Q: The target is the DUF5067 domain-containing protein.

Target sequence: MTACSNNSSEMDSLKRENKELKAQIAELEKKAQQEETSDFSDSDLESKQEEQNKVYGLNETWTVDGLWSLTFTSVTQTEERNQYSDKTPAQVIYLNYDYENIGYQNDLQDLFIGSTSFQIIDSAGEIAETYPLTSTTYPQQIPVGAKCVGAQECIALNNASGNIKIIVSLYDNNYTEHTATFELPVQ

Starting nanobody, numbered sequentially along the chain: DVQLVESGGGLVNPGGSLRLSCAASGRTFSIKLMGWFRQAPGKEREFVVAIRWNGNTEDAVSLEGRFTISRDNAKNTVYLQINSLRPEDTAVYYCASARFLGARSAAYEDLYDYWGQGTLVTVSS

Folding the sequences together gives this model.
């Protein structure tokens, strides 16, 4: 019973892995339960409605306490086109934004907020896609306490739009989803 | 236990086009991200493009828009359309899937849980 020394390190590693897996399962179960019970809980419904009803505009900062902040500073159109793309958008835009790493700490990657986190909806209600322009200033991973300023994502709109909607969705290290809605004029 | 099977590789002429497919099976409801990577002879595997469950994409810088990812939800399949093929596009192309993206870039291999066996694309010179 006293000769468990070589198993001690492996037991500690397995305990950490088990804890992480349990957290992942609990978060997934929490999300599934929220979808089922949100219709029946007045208190939960009010809280979700207040969070989900907030709509951000240009230069309005979305902050998730202890994690990150995100601000769209402009949405600008361009006449530049990529001759190799088979996309024929009516309008090409840049999303121009800043973000800050307040406390997102991950052993594999620093904080990165890019196009996979943005669902862009044009004025006709259609979901837009990325558009490949090499002039785009790509976002960068940033450590805690740093800012990424002047990041861009280039988007192809099928319908020329004076206003767009962006639904942002990011997960933290506890697998909790954080969302925000932006409505932004195209300049 | 997700299985990914790529298809559509082959020999093509420069300037041509090719569409690769990646069919997912098994626990496909757990997939939040699917990506394409490629490995040219003698080089490290590099990111090409990824698509998140909601349709959002992340492209590798400097591929000049010649690579477009799309998906067919009914078939649990993603596609890679490669246009204006060049000899430097010769590589084994791998499909990969991930359960979680987090607040991270899709360009890093460590993110992906499952990988296909790859499909070879050869662009003649």
């Amino acid at each position: 019973m006293t000769a468990c020394s070589n198993n001690s390190s492996e037991m500690d590693s397995l305990k950490r892995e088990n804890k992480e897996l349990k957290a992942q399962i609990a978060e997934l179960e929490k999300k599934a339960q929220q979808e089922e019970t949100s219709d029946f809980s007045d208190s939960d419904l009010e809280s979700k409605q207040e969070e989900q009803n907030k709509v951000y505009g240009l230069n309005e900062t979305w902050t998730v306490d202890g994690l990150w902040s995100l601000t769209f500073t402009s949405v600008t159109q361009t006449e530049e086109r990529n001759q190799y793309s088979d996309k024929t958008p009516a309008q090409v835009i840049y999303l121009n934004y800043d973000y800050e790493n307040i406390g997102y700490q991950n052993d594999l990657q620093d904080l990165f907020i890019g196009s996979t986190s943005f669902q862009i909806i044009d004025s006709a209600g259609e979901i837009a896609e990325t558009y490949p322009l090499t002039s785009t200033t790509y976002p960068q991973q940033i450590p805690v306490g740093a800012k990424c300023v002047g990041a861009q994502e280039c988007i192809a709109l099928n319908n020329a739009s004076g206003n767009i909607k962006i639904i942002v969705s990011l997960y933290d290290n506890n697998y909790t989803e954080h969302t925000a809605t932006f409505e932004l004029p195209v300049q | 236990d997700v299985q990914l099977v790529e298809s559509g590789g082959g020999l093509v002429n420069p300037g041509g086009s090719l569409r690769l497919s990646c069919a997912a099976s098994g626990r496909t409801f757990s997939i939040k991200l699917m990506g394409w990577f490629r490995q040219a002879p003698g080089k490290e595997r590099e990111f090409v493009v990824a698509i998140r469950w909601n349709g959002n994409t992340e492209d590798a810088v400097s591929l000049e828009g010649r690579f477009t990812i799309s998906r067919d939800n009914a078939k649990n399949t993603v596609y890679l359309q490669i246009n204006s093929l060049r000899p430097e596009d010769t590589a084994v192309y791998y499909c990969a899937s991930a359960r979680f993206l987090g607040a991270r870039s899709a360009a890093y291999e460590d993110l992906y849980d499952y990988w296909g066996q790859g499909t070879l694309v050869t662009v003649s010179s």

A: All structures and outcomes here are computed predictions, untested by experiment.

Q: The first trial gives the binder serine in place of Arg52 and leucine in place of Ala103. What happens?

A: The pair is predicted to be very damaging. Ser52 loses arginine's hydrogen bonds to target Thr116 and Ser169. Leu103, in CDR3, still packs against target Trp68 and Tyr104, but alanine's backbone hydrogen bonds to Phe112 and Tyr171 disappear and the binder shifts. Leucine may be too bulky here.

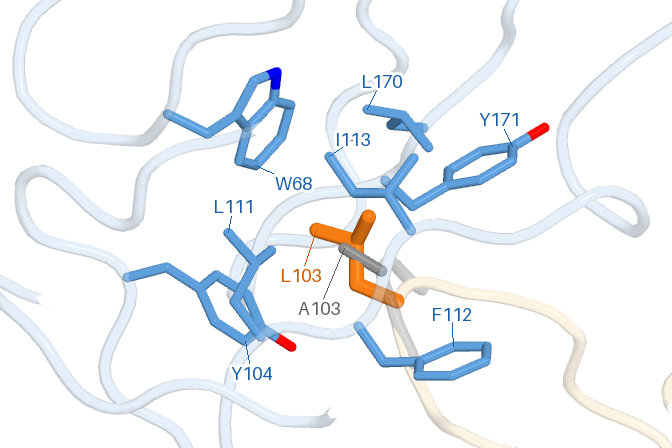
Leucine in place of Ala103 near target Trp68, Tyr104 and Tyr171, with the old side chain gray, the new orange and the target blue. In every panel, a dashed line is a polar contact in that particular model; only those that persist from model to model count as bonds in the text.

Q: What about proline in place of Gly102 and glycine in place of Ser105?

A: This scores far below the start. Pro102, like glycine, only grazes the target. Gly105 gives up a backbone hydrogen bond to target Gln109 and packing against Phe112, and the binder moves. Either substitution could reshape CDR3, since proline restricts a backbone and glycine loosens it.

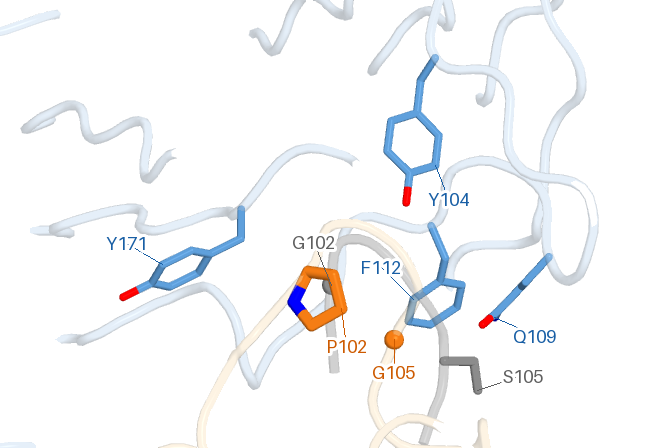
Proline in place of Gly102 and glycine in place of Ser105, with target Gln109, Phe112 and Tyr171.

Q: And asparagine in place of Arg52, with leucine in place of Arg104?

A: A predicted gain, making this the current lead. Asn52, in CDR2, keeps the hydrogen bond to target Thr116 but not Ser169. Leu104 retains arginine's packing on target Gln109, adds Tyr104 and Asn106, and bonds backbone to backbone with Phe112. Binder Arg99 and Asp113 also gain salt bridges to target Glu20 and Arg16. The closer CDR3 fit may help, though neither substitution is isolated.

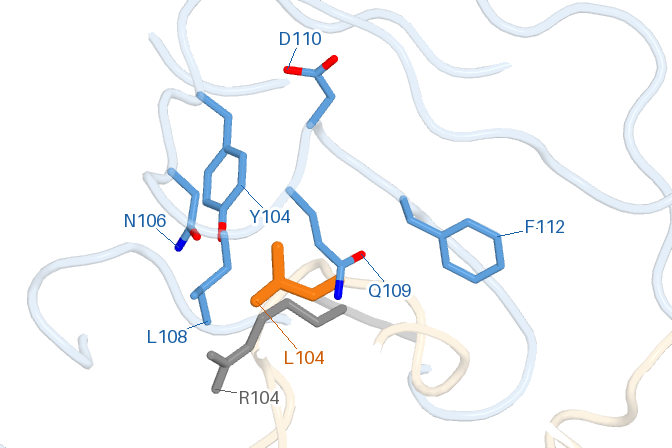
Leucine in place of Arg104, with target Tyr104, Asn106, Gln109 and Phe112.

Q: How does that lead take tyrosine in place of Phe100 and glutamate in place of Ser105?

A: It is predicted to bind worse. Phe100 packs against target Tyr175, whereas Tyr100 finds no lasting contact. Glu105 preserves serine's contacts and adds a hydrogen bond to target Gln141, but that does not rescue the pair.

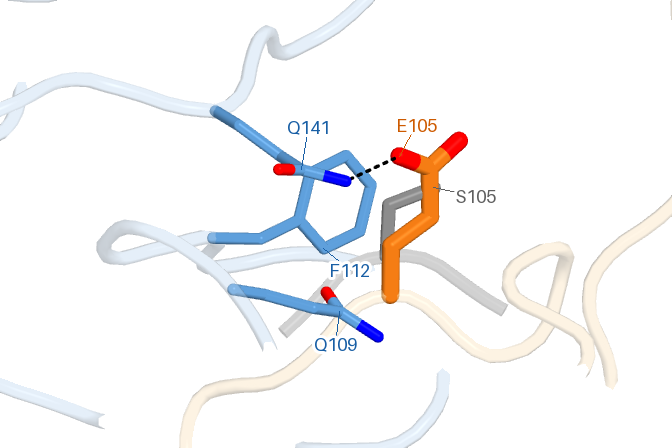
Glutamate in place of Ser105, with target Gln109, Phe112 and Gln141.

Q: Next, alanine in place of Gly102 and glutamate in place of Asp110?

A: These are predicted to be harmful. Position 102 stays in faint contact, while the longer Glu110 loosens aspartate's packing against target Leu108. The contact changes are small; the loop may need glycine's freedom at 102.

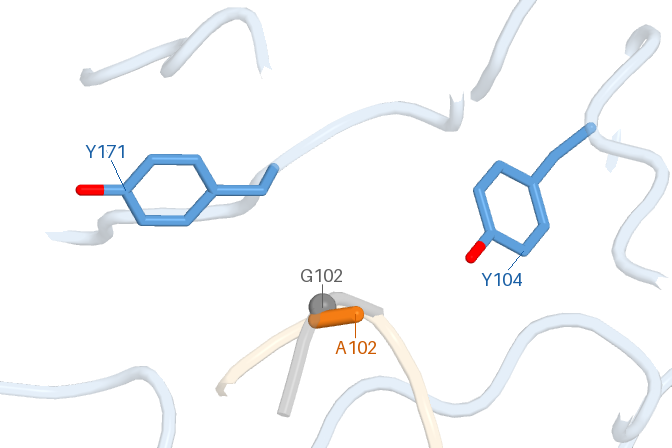
Alanine in place of Gly102, with target Tyr104 and Tyr171.

Q: What of glutamate in place of Arg27 and leucine in place of Phe100?

A: They are predicted to be tolerated, scoring level with the current lead, which stays. Reversing the charge in CDR1 removes a salt bridge to target Glu17, Leu100 leaves target Tyr175, and binder Asp113 loses its salt bridge. These contacts seem dispensable, which casts suspicion on Glu105 in the earlier pair.

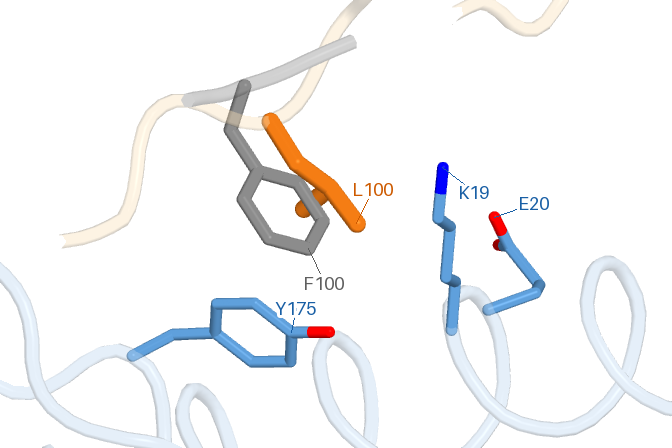
Leucine in place of Phe100, with target Lys19, Glu20 and Tyr175.

Q: Then alanine in place of Asn56 and proline in place of Ser105?

A: A large predicted loss. Asn56 hydrogen-bonds to the backbone of target Ser115 and Phe118, which alanine's methyl cannot do; it merely rests against Thr116. Pro105 packs on target Phe112 and Gln141 but loses the backbone bond to Gln109. Both remove hydrogen bonds, so either could be responsible.

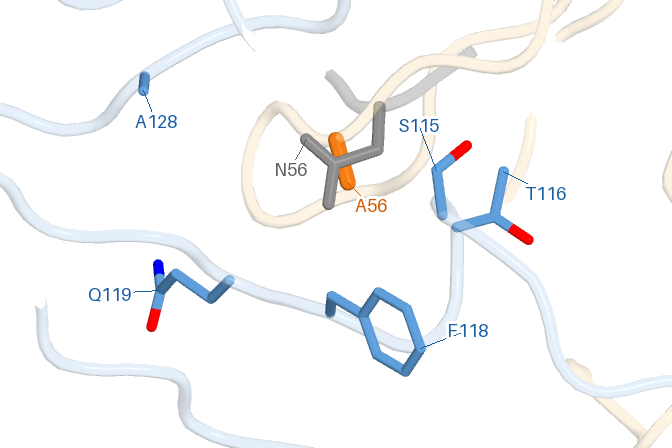
Alanine in place of Asn56, with target Ser115, Thr116 and Phe118.

Q: How about threonine in place of Asn52 and glycine in place of Leu104?

A: This is predicted to be advantageous and becomes the current lead. Thr52 packs against target Thr116 without asparagine's hydrogen bond. Gly104 surrenders leucine's packing and the backbone bond to target Phe112, while binder Ala103 gains contact with target Leu170. Glycine may let Ala103 settle more snugly, but the contacts alone do not explain the gain.

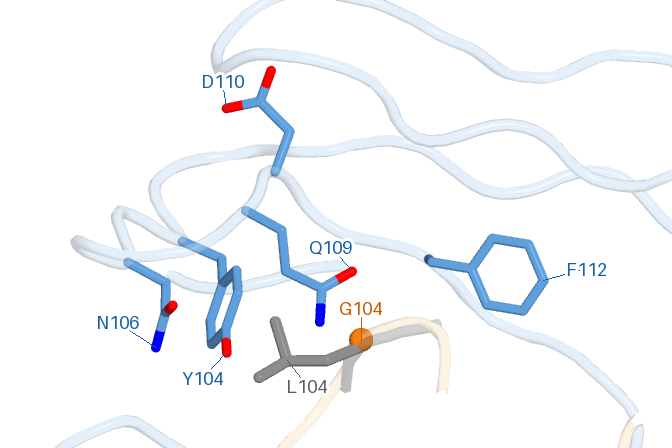
Glycine in place of Leu104, with target Tyr104, Asn106, Gln109 and Phe112.

Q: From there, valine in place of Gly104 and tyrosine in place of Leu111?

A: The result scores below the current lead. Val104 restores leucine-like contacts, and Tyr111 brushes target Gln109 instead of Leu108. Elsewhere, binder Glu64 loses its backbone bond to target Asn82, and binder Leu101 leaves Thr116. Filling space locally may cost contacts farther away.

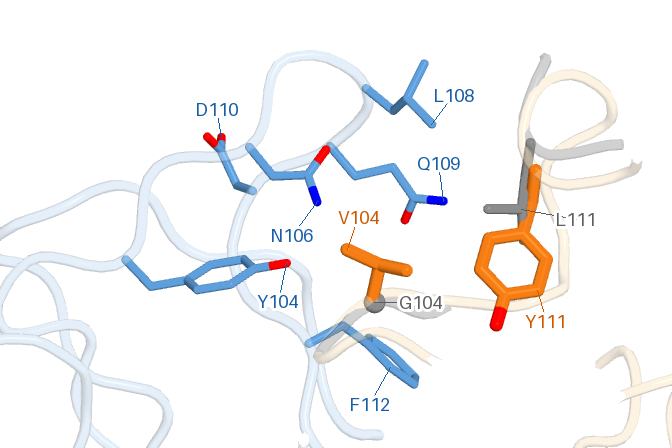
Valine in place of Gly104 and tyrosine in place of Leu111, with target Tyr104, Leu108 and Gln109.

Q: What follows from tyrosine in place of Glu58 and arginine in place of Leu101?

A: The design is predicted to bind worse. Tyr58 packs on target Phe112, as glutamate does. Arg101 trades leucine's packing on target Thr116 for a hydrogen bond to its backbone, and binder Phe100 loses contact with target Tyr171. Nonpolar packing may suit 101 better, though Tyr58 could also contribute.

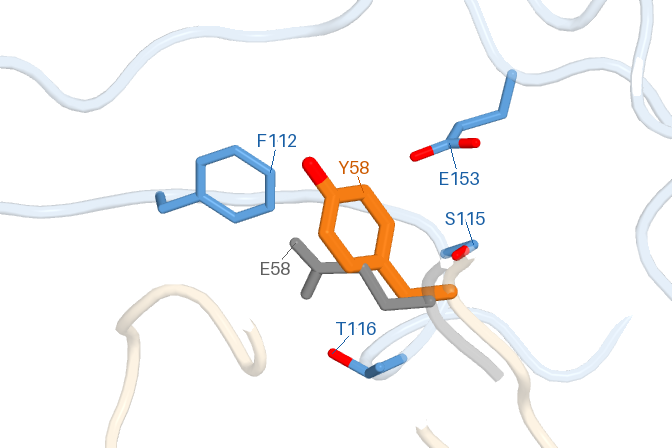
Tyrosine in place of Glu58, with target Phe112, Ser115 and Thr116.

Q: And threonine in place of Ser30, with glutamate in place of Arg99?

A: These are predicted to be harmless, with no gain to carry forward. Thr30 loses a glancing contact with target Gln24, and Glu99 abandons arginine's salt bridges to target Glu17 and Glu20. Exposed salt bridges often contribute little because water competes for the charges, which may apply on this helix.

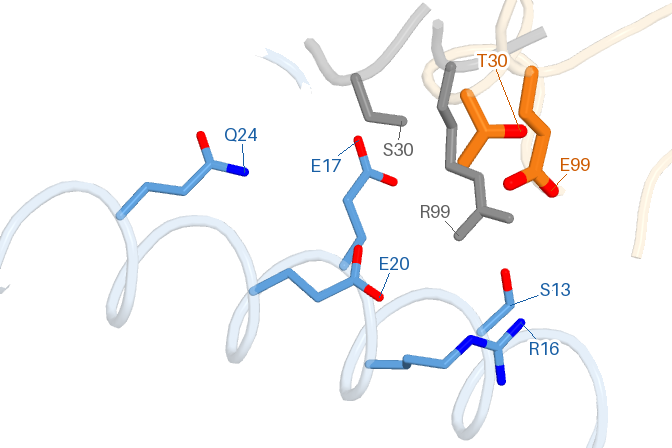
Threonine in place of Ser30 and glutamate in place of Arg99, with target Glu17, Glu20 and Gln24.

Q: What about glycine in place of Ala103 and leucine in place of Gly104?

A: A predicted loss. Gly103 keeps the backbone bond to target Phe112 and adds one to Ser117, but loses the Tyr171 bond and the packing on Trp68, Tyr104 and Leu170. Leu104 regains its earlier packing, and the binder shifts. Alanine's methyl plausibly anchors the loop, although the returning leucine may share the cost.

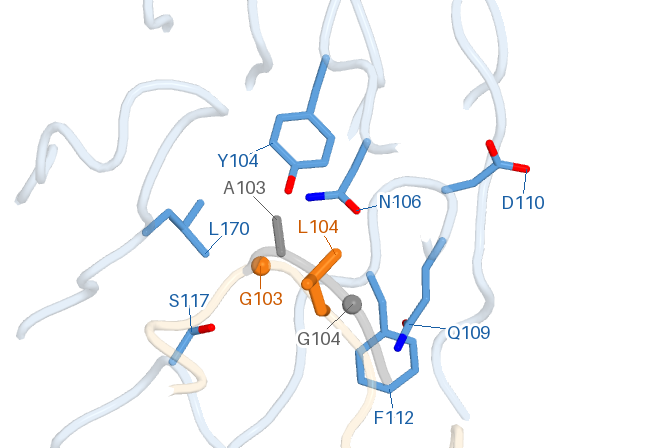
Glycine in place of Ala103 and leucine in place of Gly104, with target Tyr104, Phe112 and Leu170.

Q: And methionine in place of Ala103, with glutamine in place of Tyr108?

A: This is predicted to bind much worse. Met103 loses alanine's packing and backbone bonds, lying against target Tyr175 instead. Gln108 keeps tyrosine's contact with target Gln109 and adds a hydrogen bond to Gln141. As with leucine, the likely problem is too much bulk at 103.

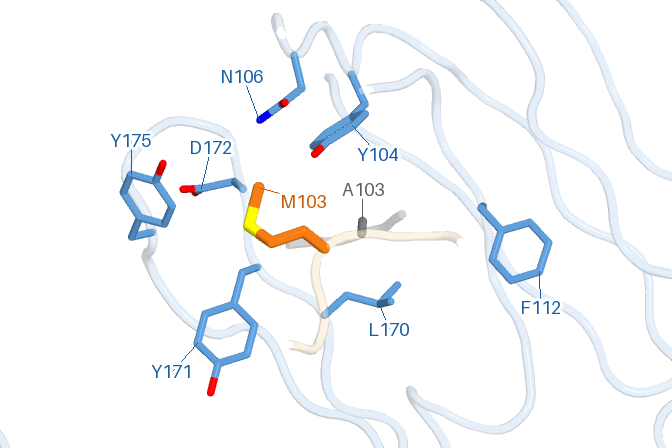
Methionine in place of Ala103, with target Tyr104, Phe112, Tyr171 and Tyr175.

Q: How do serine in place of Asp110 and glutamate in place of Tyr114 fare?

A: The prediction is essentially unchanged, so the current lead stays. Either residue at 110 only skims target Leu108, and neither at 114 holds a contact, consistent with both positions being peripheral.

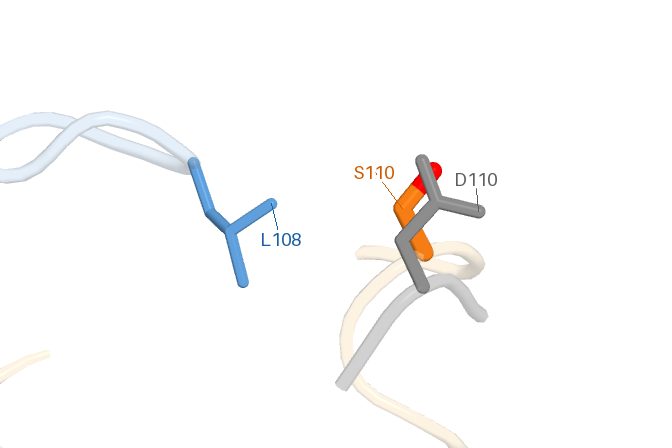
Serine in place of Asp110, with target Leu108.

Q: What about phenylalanine in place of Arg99 and isoleucine in place of Leu111?

A: They are predicted to be tolerated, without improvement. Phe99 exchanges the salt bridges for a light touch on target Glu20, again suggesting that the charge is optional. Ile111, like leucine, remains at the fringe near target Leu108.

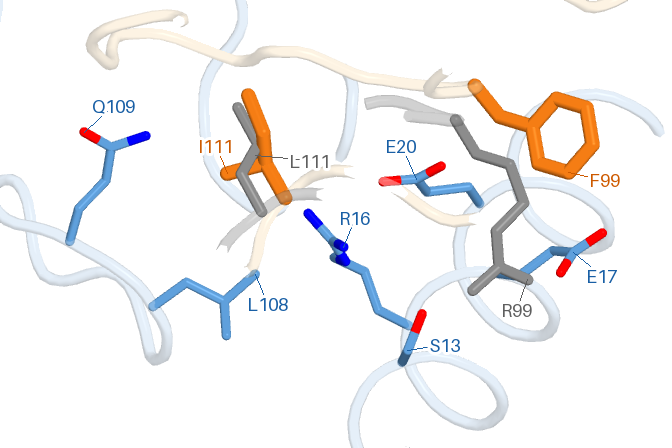
Phenylalanine in place of Arg99 and isoleucine in place of Leu111, with target Glu17, Glu20 and Leu108.

Q: Which design is best overall?

A: The one with threonine in place of Arg52 and glycine in place of Arg104. It is predicted to bind better than the start, with a confidently modelled interface.

Its sequence: DVQLVESGGGLVNPGGSLRLSCAASGRTFSIKLMGWFRQAPGKEREFVVAITWNGNTEDAVSLEGRFTISRDNAKNTVYLQINSLRPEDTAVYYCASARFLGAGSAAYEDLYDYWGQGTLVTVSS

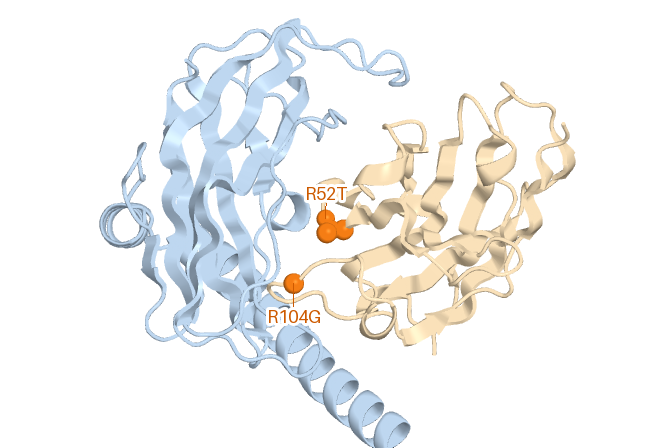
The final complex, with the target pale blue, the binder pale orange and side chains that differ from the start as orange spheres.

Q: What does this target want from a binder?

A: The predictions favor a compact CDR3 tip, with alanine at 103 against target Trp68, Tyr104 and Leu170, its backbone bonded to Phe112 and Tyr171. They favor glycines on either side, and serine at 105 meeting target Gln109 and Phe112. Around target Thr116, they favor threonine packing from 52, leucine from 101, and asparagine at 56 bonding to the target backbone.

Binder positions 27, 30, 99, 100 and 114 look permissive, and salt bridges to the target's acidic helix seem optional. Because substitutions come in pairs, each preference is an inference, but the predictions argue most strongly against bulk at 103, proline at 102 or 105, and losing the hydrogen bonds from 56 and 105.